# Fitting a nanobody to an EfeO-type cupredoxin-like domain

A binder at this site faces mixed chemistry: β-strands carrying hydrophobic and charged side chains side by side, bordered by loops with acidic residues and glycines. Covering such a surface displaces water, so buried polar groups need new partners. The target is an EfeO-type cupredoxin-like domain-containing protein from *Halorubrum*, and the binder is a nanobody (VHH). All structures and binding effects here are computed, not measured.

Target sequence: MKRREYLGCVSIMSVTMLSGCSGLDAEESGTVRAPDDALHNIDVEQGQTIRVEIDNREGFATDVILEDPGGNDVFNEIVETEGSFTHTAEQSGVFRVIIFPDGTASYEIYIED

Starting nanobody: QVQLQESGGGLVQAGGSLRLSCAASGSDVDFRYLTWYRQAPGKQREWVATMIYDGREKYASSVEGRFTLSRDNAKNTVYLQMNSLKPEDTAVYYCNLPTPYSSYWGQGTQVTVSS

The predicted pose of the binder on its target:
């Protein structure tokens, strides 16, 4: 079934195209495998909502941390299968998402108005 | 169980250079994402630079090209070389180590850049 689900994604990250793959494009996405971790700095404006989606594909769990612009933890969650976590920014600035898999995790990070 | 100590701050004229150090001690020190933040008087603390365990380095746009990270694994120390300093770089500089269990912070070192 590939008609509509092929929404525009192609040479990817390298990605010759800016975006437009699905109805809602992630700000950041990827797959990470231990012993590596993922770290993303994202620019967010006050009032926007950050949504982090985690799929723990292998291993027992993935830890996910969201830090505010001052480096304070906003949430620190453990994901054994899959999870979706949100935070509405109380201040503008660079937020940091850190993903610590013990096996393999896929993730998507969205910024919503 | 991890302790971080910054050093190397001081007073310097604009255009000058300083090298900050962040020495880590404690059991099983792991420099996965050792990070520098800074806080100027009356401002919120802001991200400056992160050294990633795989050798990649990330910098805030305000310091990119002027600040450089490096490390000495034998001393469990990460350095922040700050060149072409400007008065707006005046701040207390903190090192930070995020982990799944706890985020560790140093006590800070003052950097003052005079015009």
């Amino acid at each position: 079934m590939k008609r509509r689900e092929y929404l525009g994604c192609v040479s990817i990250m390298s990605v010759t195209m800016l975006s437009g793959c699905s109805g809602l494009d992630a700000e950041e996405s990827g797959t990470v495998r231990a012993p590596d971790d993922a770290l993303h700095n994202i620019d967010v404006e006050q009032g926007q909502t950050i949504r982090v989606e985690i799929d723990n594909r292998e291993g027992f769990a993935t830890d996910v941390i969201l830090e505010d612009p001052g480096g304070n933890d906003v949430f620190n969650e453990i994901v054994e299968t899959e999870g979706s976590f949100t935070h509405t920014a109380e201040q503008s600035g660079v937020f940091r998402v850190i993903i610590f898999p013990d096996g393999t995790a896929s993730y998507e990070i969205y910024i919503e108005d | 169980q991890v302790q971080l100590q910054e050093s190397g701050g001081g007073l310097v004229q604009a255009g000058g250079s300083l090298r900050l150090s962040c020495a880590a001690s404690g059991s099983d020190v792991d420099f996965r994402y050792l990070t520098w933040y800074r806080q100027a008087p009356g401002k919120q603390r802001e991200w400056v630079a992160t050294m990633i365990y795989d050798g990649r380095e990330k910098y805030a746009s305000s310091v990119e090209g002027r600040f450089t990270l490096s490390r000495d694994n034998a001393k469990n120390t990460v350095y922040l070389q700050m060149n072409s300093l400007k008065p707006e770089d005046t701040a207390v500089y903190y090192c930070n180590l995020p982990t799944p269990y706890s985020s560790y912070w140093g006590q800070g070192t003052q950097v003052t850049v005079s015009s």

Numbering runs sequentially along each chain, without an antibody scheme. At the start, the nanobody's CDR1 and CDR2 loops meet target P35 through L39, CDR3 reaches target I98 and F100, and the framework lies against target G70 and G71. Each step makes a substitution in the running best, initially this design.

## Step 1: R32N

The interaction made by the R32N variant is predicted to lose much strength against the running best. In CDR1, R32 forms a salt bridge with target D37 and a hydrogen bond to the backbone of target P35. With asparagine, no reliable binding arrangement emerges, probably because the shorter, neutral side chain cannot replace that long-reaching charge. R32 stays.

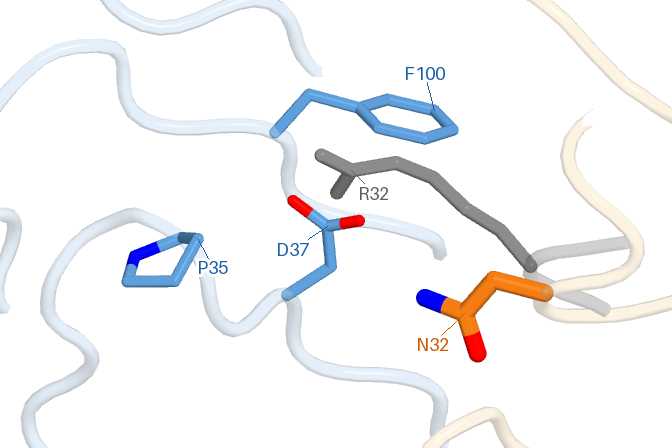
R32N overlaid on the earlier pose near target P35, D37 and F100, with the old side chain gray, the new one orange and target residues blue. In every panel, a dashed line is a polar contact in that particular model; a bond that most other predictions lack is treated as absent in the text.

## Step 2: I52F

Given I52F, the binder is expected to bind much less strongly. I52, in CDR2, has no persistent target contact, yet phenylalanine leaves the complex without a dependable model. The contacts do not explain this, though a bulky ring might disturb neighboring loops. I52 is kept.

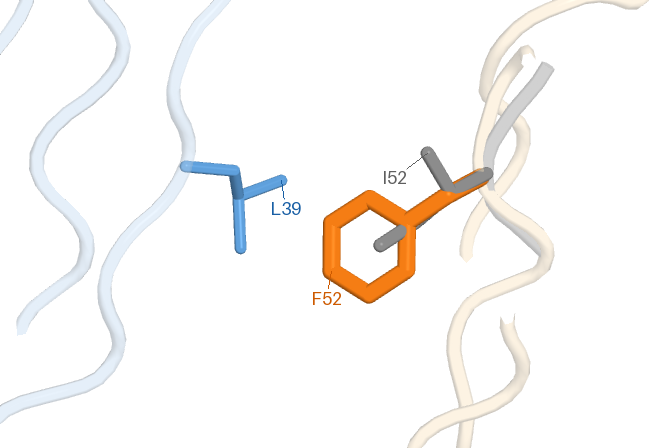
I52F overlaid on the earlier pose near target L39.

## Step 3: S103Y

Of the running best and the S103Y variant, the better predicted binder is the running best. S103, in CDR3, only grazes target E67, and the tyrosine variant cannot be placed on the target with confidence. There may be too little room for a ring, and the serine remains.

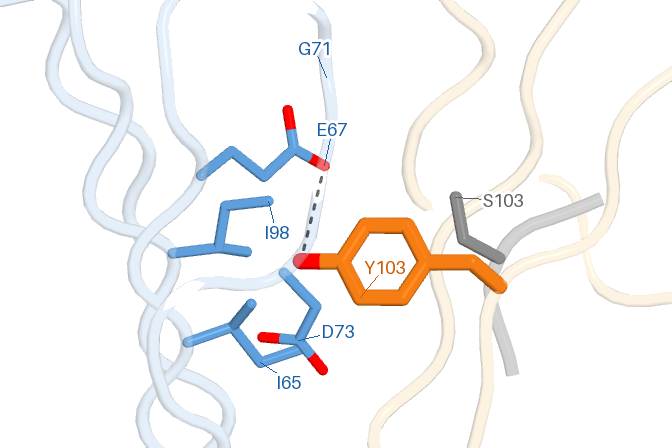
S103Y near target I65, E67, G71, D73 and I98.

## Step 4: Y53K

The Y53K variant keeps roughly the predicted strength of the running best. In CDR2, Y53 rests against target D36 and D37, hydrogen bonding to the former and to the backbone of the latter. Lysine touches only D36 but forms a salt bridge with it, apparently an even trade. With no gain, Y53 stays.

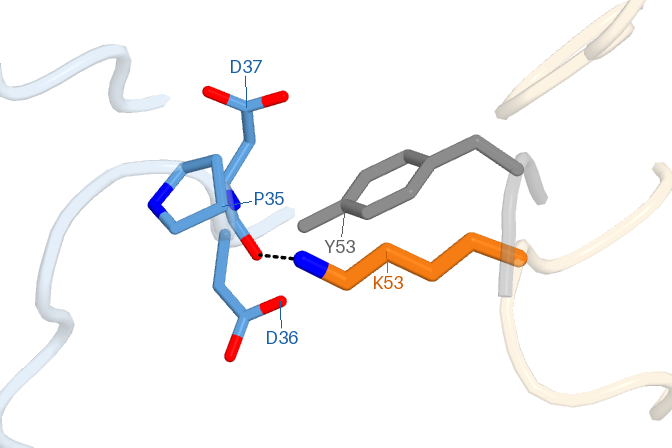
Y53K beside target P35, D36 and D37.

## Step 5: K58E

With K58E, the binder is predicted to bind much more strongly. K58, in CDR2, hydrogen bonds to the backbone of target L39, whereas glutamate bonds to target N41. A carboxylate is a good acceptor for an asparagine amide, so the new pairing plausibly accounts for the gain. Notice that an acidic target can still favor a well-placed negative charge. This variant becomes the running best.

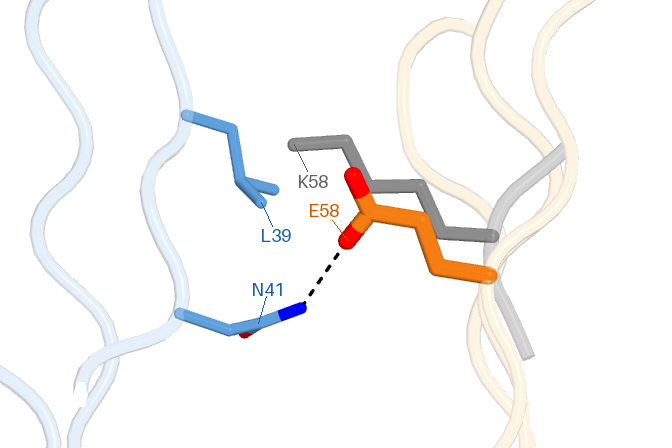
K58E beside target L39 and N41.

## Step 6: F31R

Between the running best and the F31R variant, the prediction favors the running best. Neither side chain holds a lasting target contact from this CDR1 position. The binder's Y33 gains contacts with target A38 and L39, but its R32 loses the hydrogen bond to target P35. Phenylalanine may help shape the loop that presents R32, and it is retained.

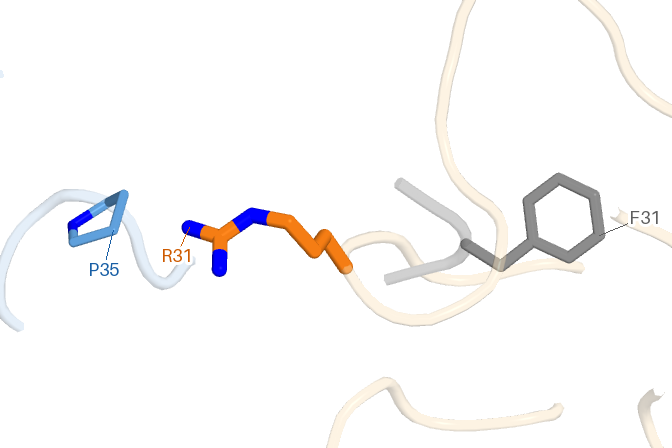
F31R near target P35, with the old binder overlaid on the new pose.

## Step 7: Y33K

The modelled interaction of the Y33K variant is far weaker than that of the running best. Y33, in CDR1, lies against target D37, L39 and I98 and hydrogen bonds to the backbone of target D37 and A38. Lysine yields no trustworthy complex. A flexible, charged chain is probably a poor replacement for a ring over hydrophobic residues, so Y33 stays.

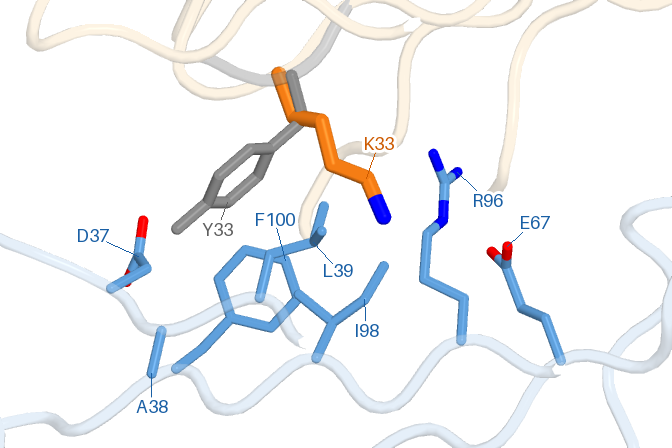
Y33K overlaid on the earlier pose among target D37, L39, R96, I98 and F100.

## Step 8: P98G

Edited by P98G, the binder is expected to bind about as strongly as before. P98, in CDR3, touches target I98, and glycine gives this up. Elsewhere, the binder's Y33 exchanges its bonds to the target backbone for one to D37 itself, its R45 settles against target G70, and its Y53 loses the bond to target D36. Either the proline contributes little or these shifts compensate. Glycine is not adopted.

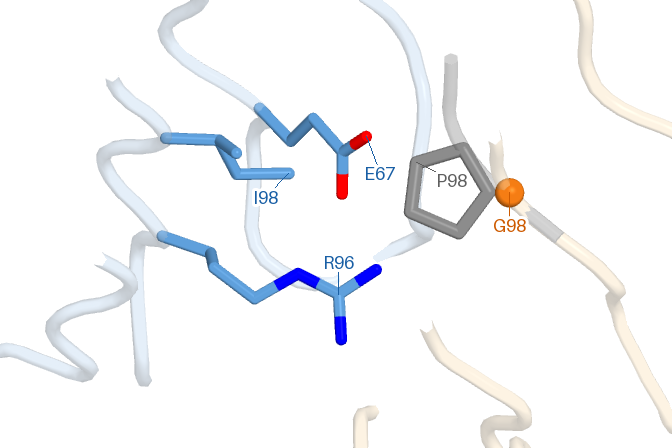
P98G near target E67, R96 and I98.

## Step 9: T35Y

Of the running best and the T35Y variant, the running best is by far the better predicted binder. The binder's T35, in CDR1, touches and hydrogen bonds to target R96. Tyrosine contacts both R96 and target L39 but loses that bond. The binder's Y33 also loses its bond to target A38, and its W47 parts from target N41. The ring seems to wedge the surfaces apart where a small hydroxyl-bearing residue fits. T35 stays.

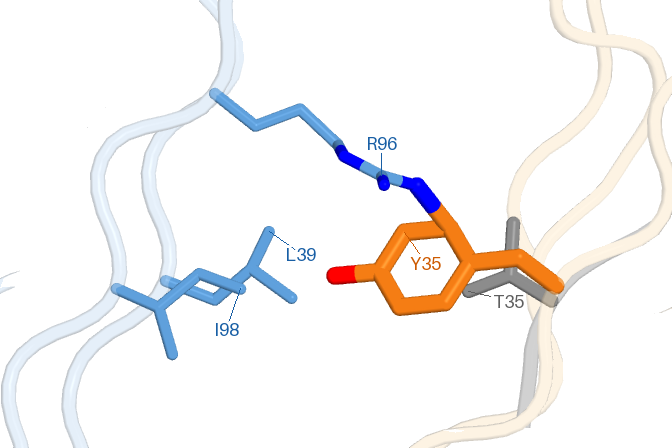
T35Y beside target L39, R96 and I98.

## Step 10: Y33R

The Y33R variant is computed to lose a great deal of strength against the running best. As with lysine, no convincing complex replaces the one in which tyrosine covers target D37, L39 and I98. Although target D37 is a possible partner, positive charge may be costly to bury here, especially near target R96. The tyrosine is kept.

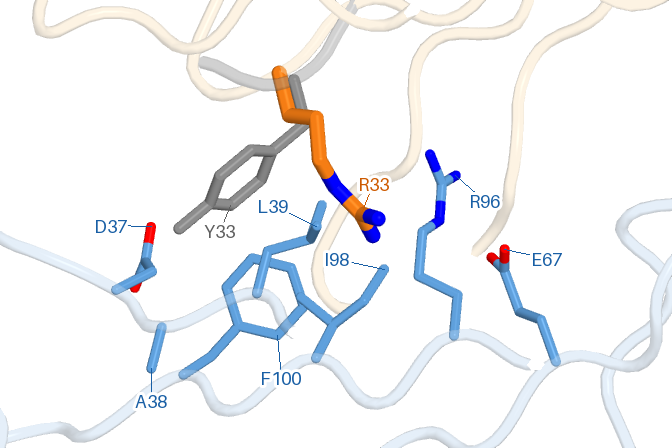
Y33R overlaid on the earlier pose among target D37, L39, R96, I98 and F100.

## Step 11: P98L

If the binder carries P98L, it is predicted to bind more strongly. Proline touches only target I98, while leucine reaches target F100 too. The binder's Y33 also gains contact with F100, and its Y53 with target D37. In exchange, Y33 loses its bonds to the target backbone, and the binder's T35 sits less snugly against target R96. Fuller hydrophobic coverage appears to outweigh those losses, and this variant is the new running best.

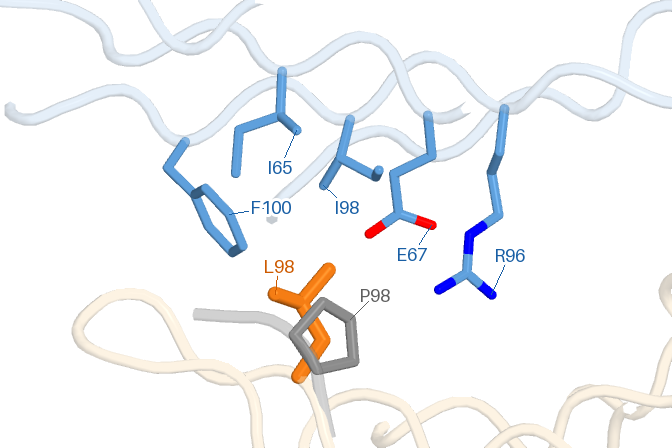
P98L near target I65, R96, I98 and F100.

## Step 12: L98Y

Comparing the L98Y variant with the running best, the prediction strongly favors the running best. Tyrosine keeps leucine's contacts with target I98 and F100 and extends to target I65 and E67. More contact need not mean a better fit: the rigid ring may crowd this space or shield E67 from water without hydrogen bonding to it. L98 remains.

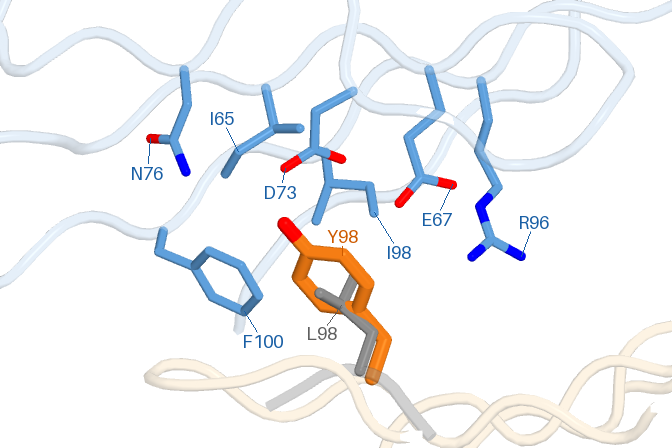
L98Y among target I65, E67, I98 and F100.

## Step 13: P100Y

The P100Y variant's predicted interaction is about as strong as that of the running best. The binder's P100, in CDR3, leans on target F100. Tyrosine does likewise and adds a hydrogen bond to target D102, which may merely replace bonds to water. The proline stays.

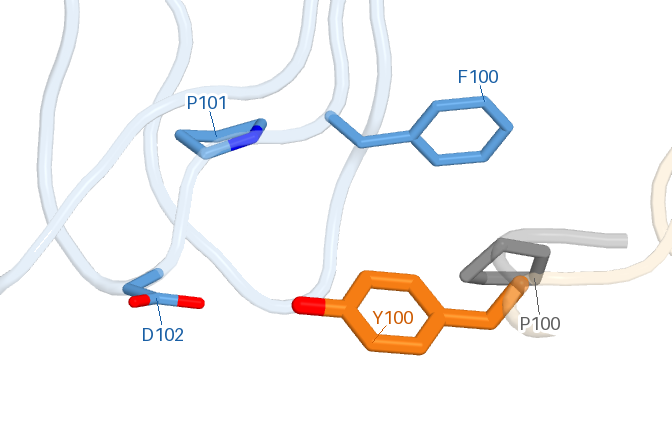
P100Y beside target F100, P101 and D102.

## Step 14: Y33D

With Y33D, the binder is expected to bind less strongly. Tyrosine now spans target D37, L39, I98 and F100, but aspartate keeps only the L39 contact and brings its negative charge near D37. The binder's T50 gains contact with L39, while its R45 and Y53 lose hydrogen bonds to target N72 and D37, respectively. Lost coverage and charge repulsion probably both count, and the substitution is dropped.

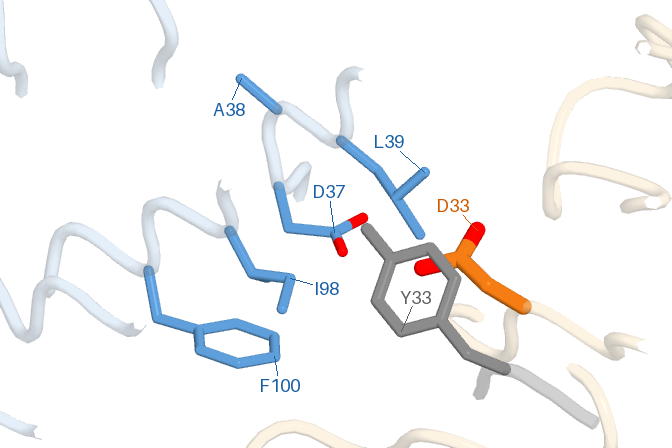
Y33D near target D37, L39, I98 and F100.

## Step 15: P100V

Of the running best and the P100V variant, neither is clearly the better predicted binder. Valine meets target F100 just as proline does. Together with the tyrosine result, this suggests that several shapes can supply that nonpolar contact. The binder keeps P100.

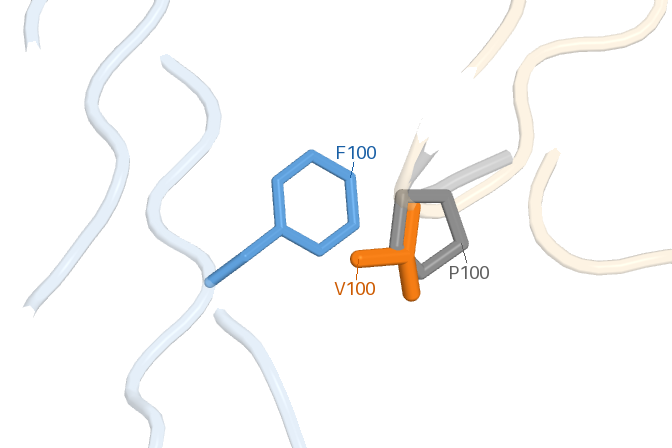
P100V against target F100.

## Step 16: Y33F

The Y33F variant gains predicted strength over the running best. Phenylalanine covers the same target residues as tyrosine: D37, L39, I98 and F100. The binder's T35 regains its close fit with target R96, and its Y53 recovers the bond to target D36 while losing some contact with D37. Since P98L, the tyrosine has made no hydrogen bond to the target, so removing its hydroxyl probably avoids burying an unpaired polar group. F33 is carried forward.

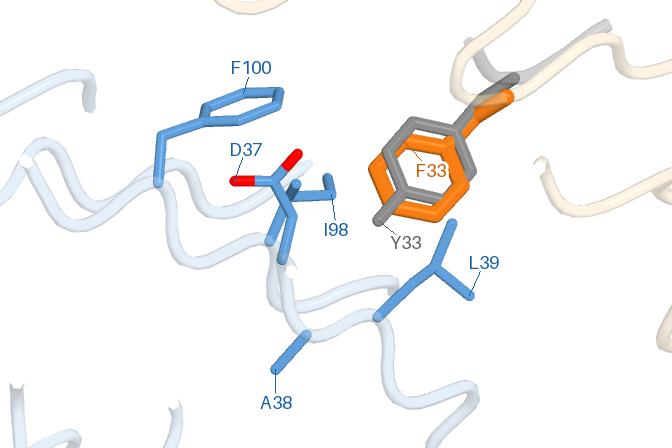
Y33F among target D37, A38, L39, I98 and F100.

## Step 17: F31R

Applied to the current binder, F31R is predicted to weaken binding greatly. Again, neither side chain engages the target steadily. This time the binder's R32 loses both its bond to target P35 and its salt bridge with target D37, and its Y53 loses the bond to target D36. This supports an indirect role for F31 in positioning R32, and F31 stays.

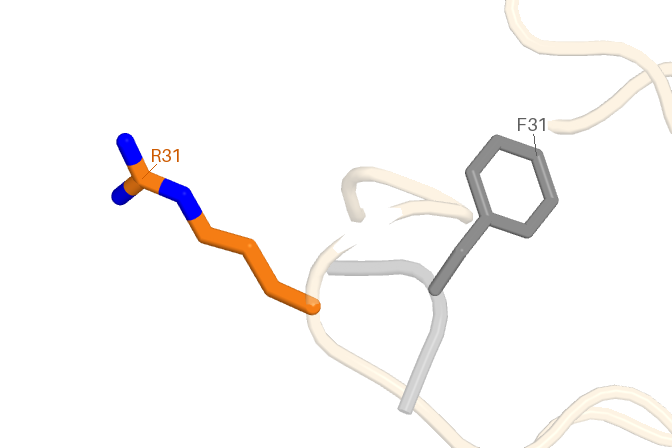
F31R, with no target residue close enough to be drawn.

## The resulting design

The best design overall is Y33F+K58E+P98L. It has a confidently modelled interface and is predicted to bind far more strongly than the starting nanobody.

Final nanobody: QVQLQESGGGLVQAGGSLRLSCAASGSDVDFRFLTWYRQAPGKQREWVATMIYDGREEYASSVEGRFTLSRDNAKNTVYLQMNSLKPEDTAVYYCNLLTPYSSYWGQGTQVTVSS

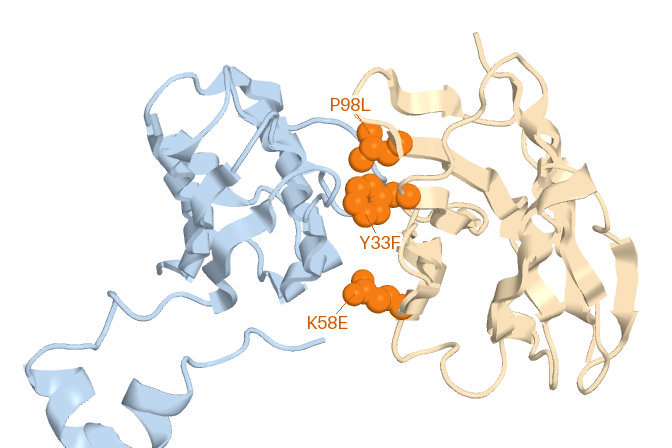
The final complex, with the target pale blue, the binder pale orange and the side chains that differ from the start as orange spheres.

## What this target wants from a binder

The predictions favor nonpolar coverage of target L39, I98 and F100, supplied by an aromatic ring at binder position 33, preferably phenylalanine, and a medium-sized aliphatic residue, leucine, at 98.

Around that patch, they favor matched polar partners: arginine at binder position 32 for target P35 and D37, a small hydroxyl-bearing threonine at 35 for target R96, and glutamate at 58 for target N41. Binder position 53 accepts tyrosine or lysine beside target D36, and position 100 accepts proline, valine or tyrosine. The binder's Y37, Q44, R45, W47, T50 and W105 also contact the target, but their preferences are untested.

In the binder, the predictions argue against charge of either sign at 33, asparagine at 32, and bulky rings at 35, 52, 98 or 103. They also favor keeping F31 and I52, which appear to matter without steadily touching the target.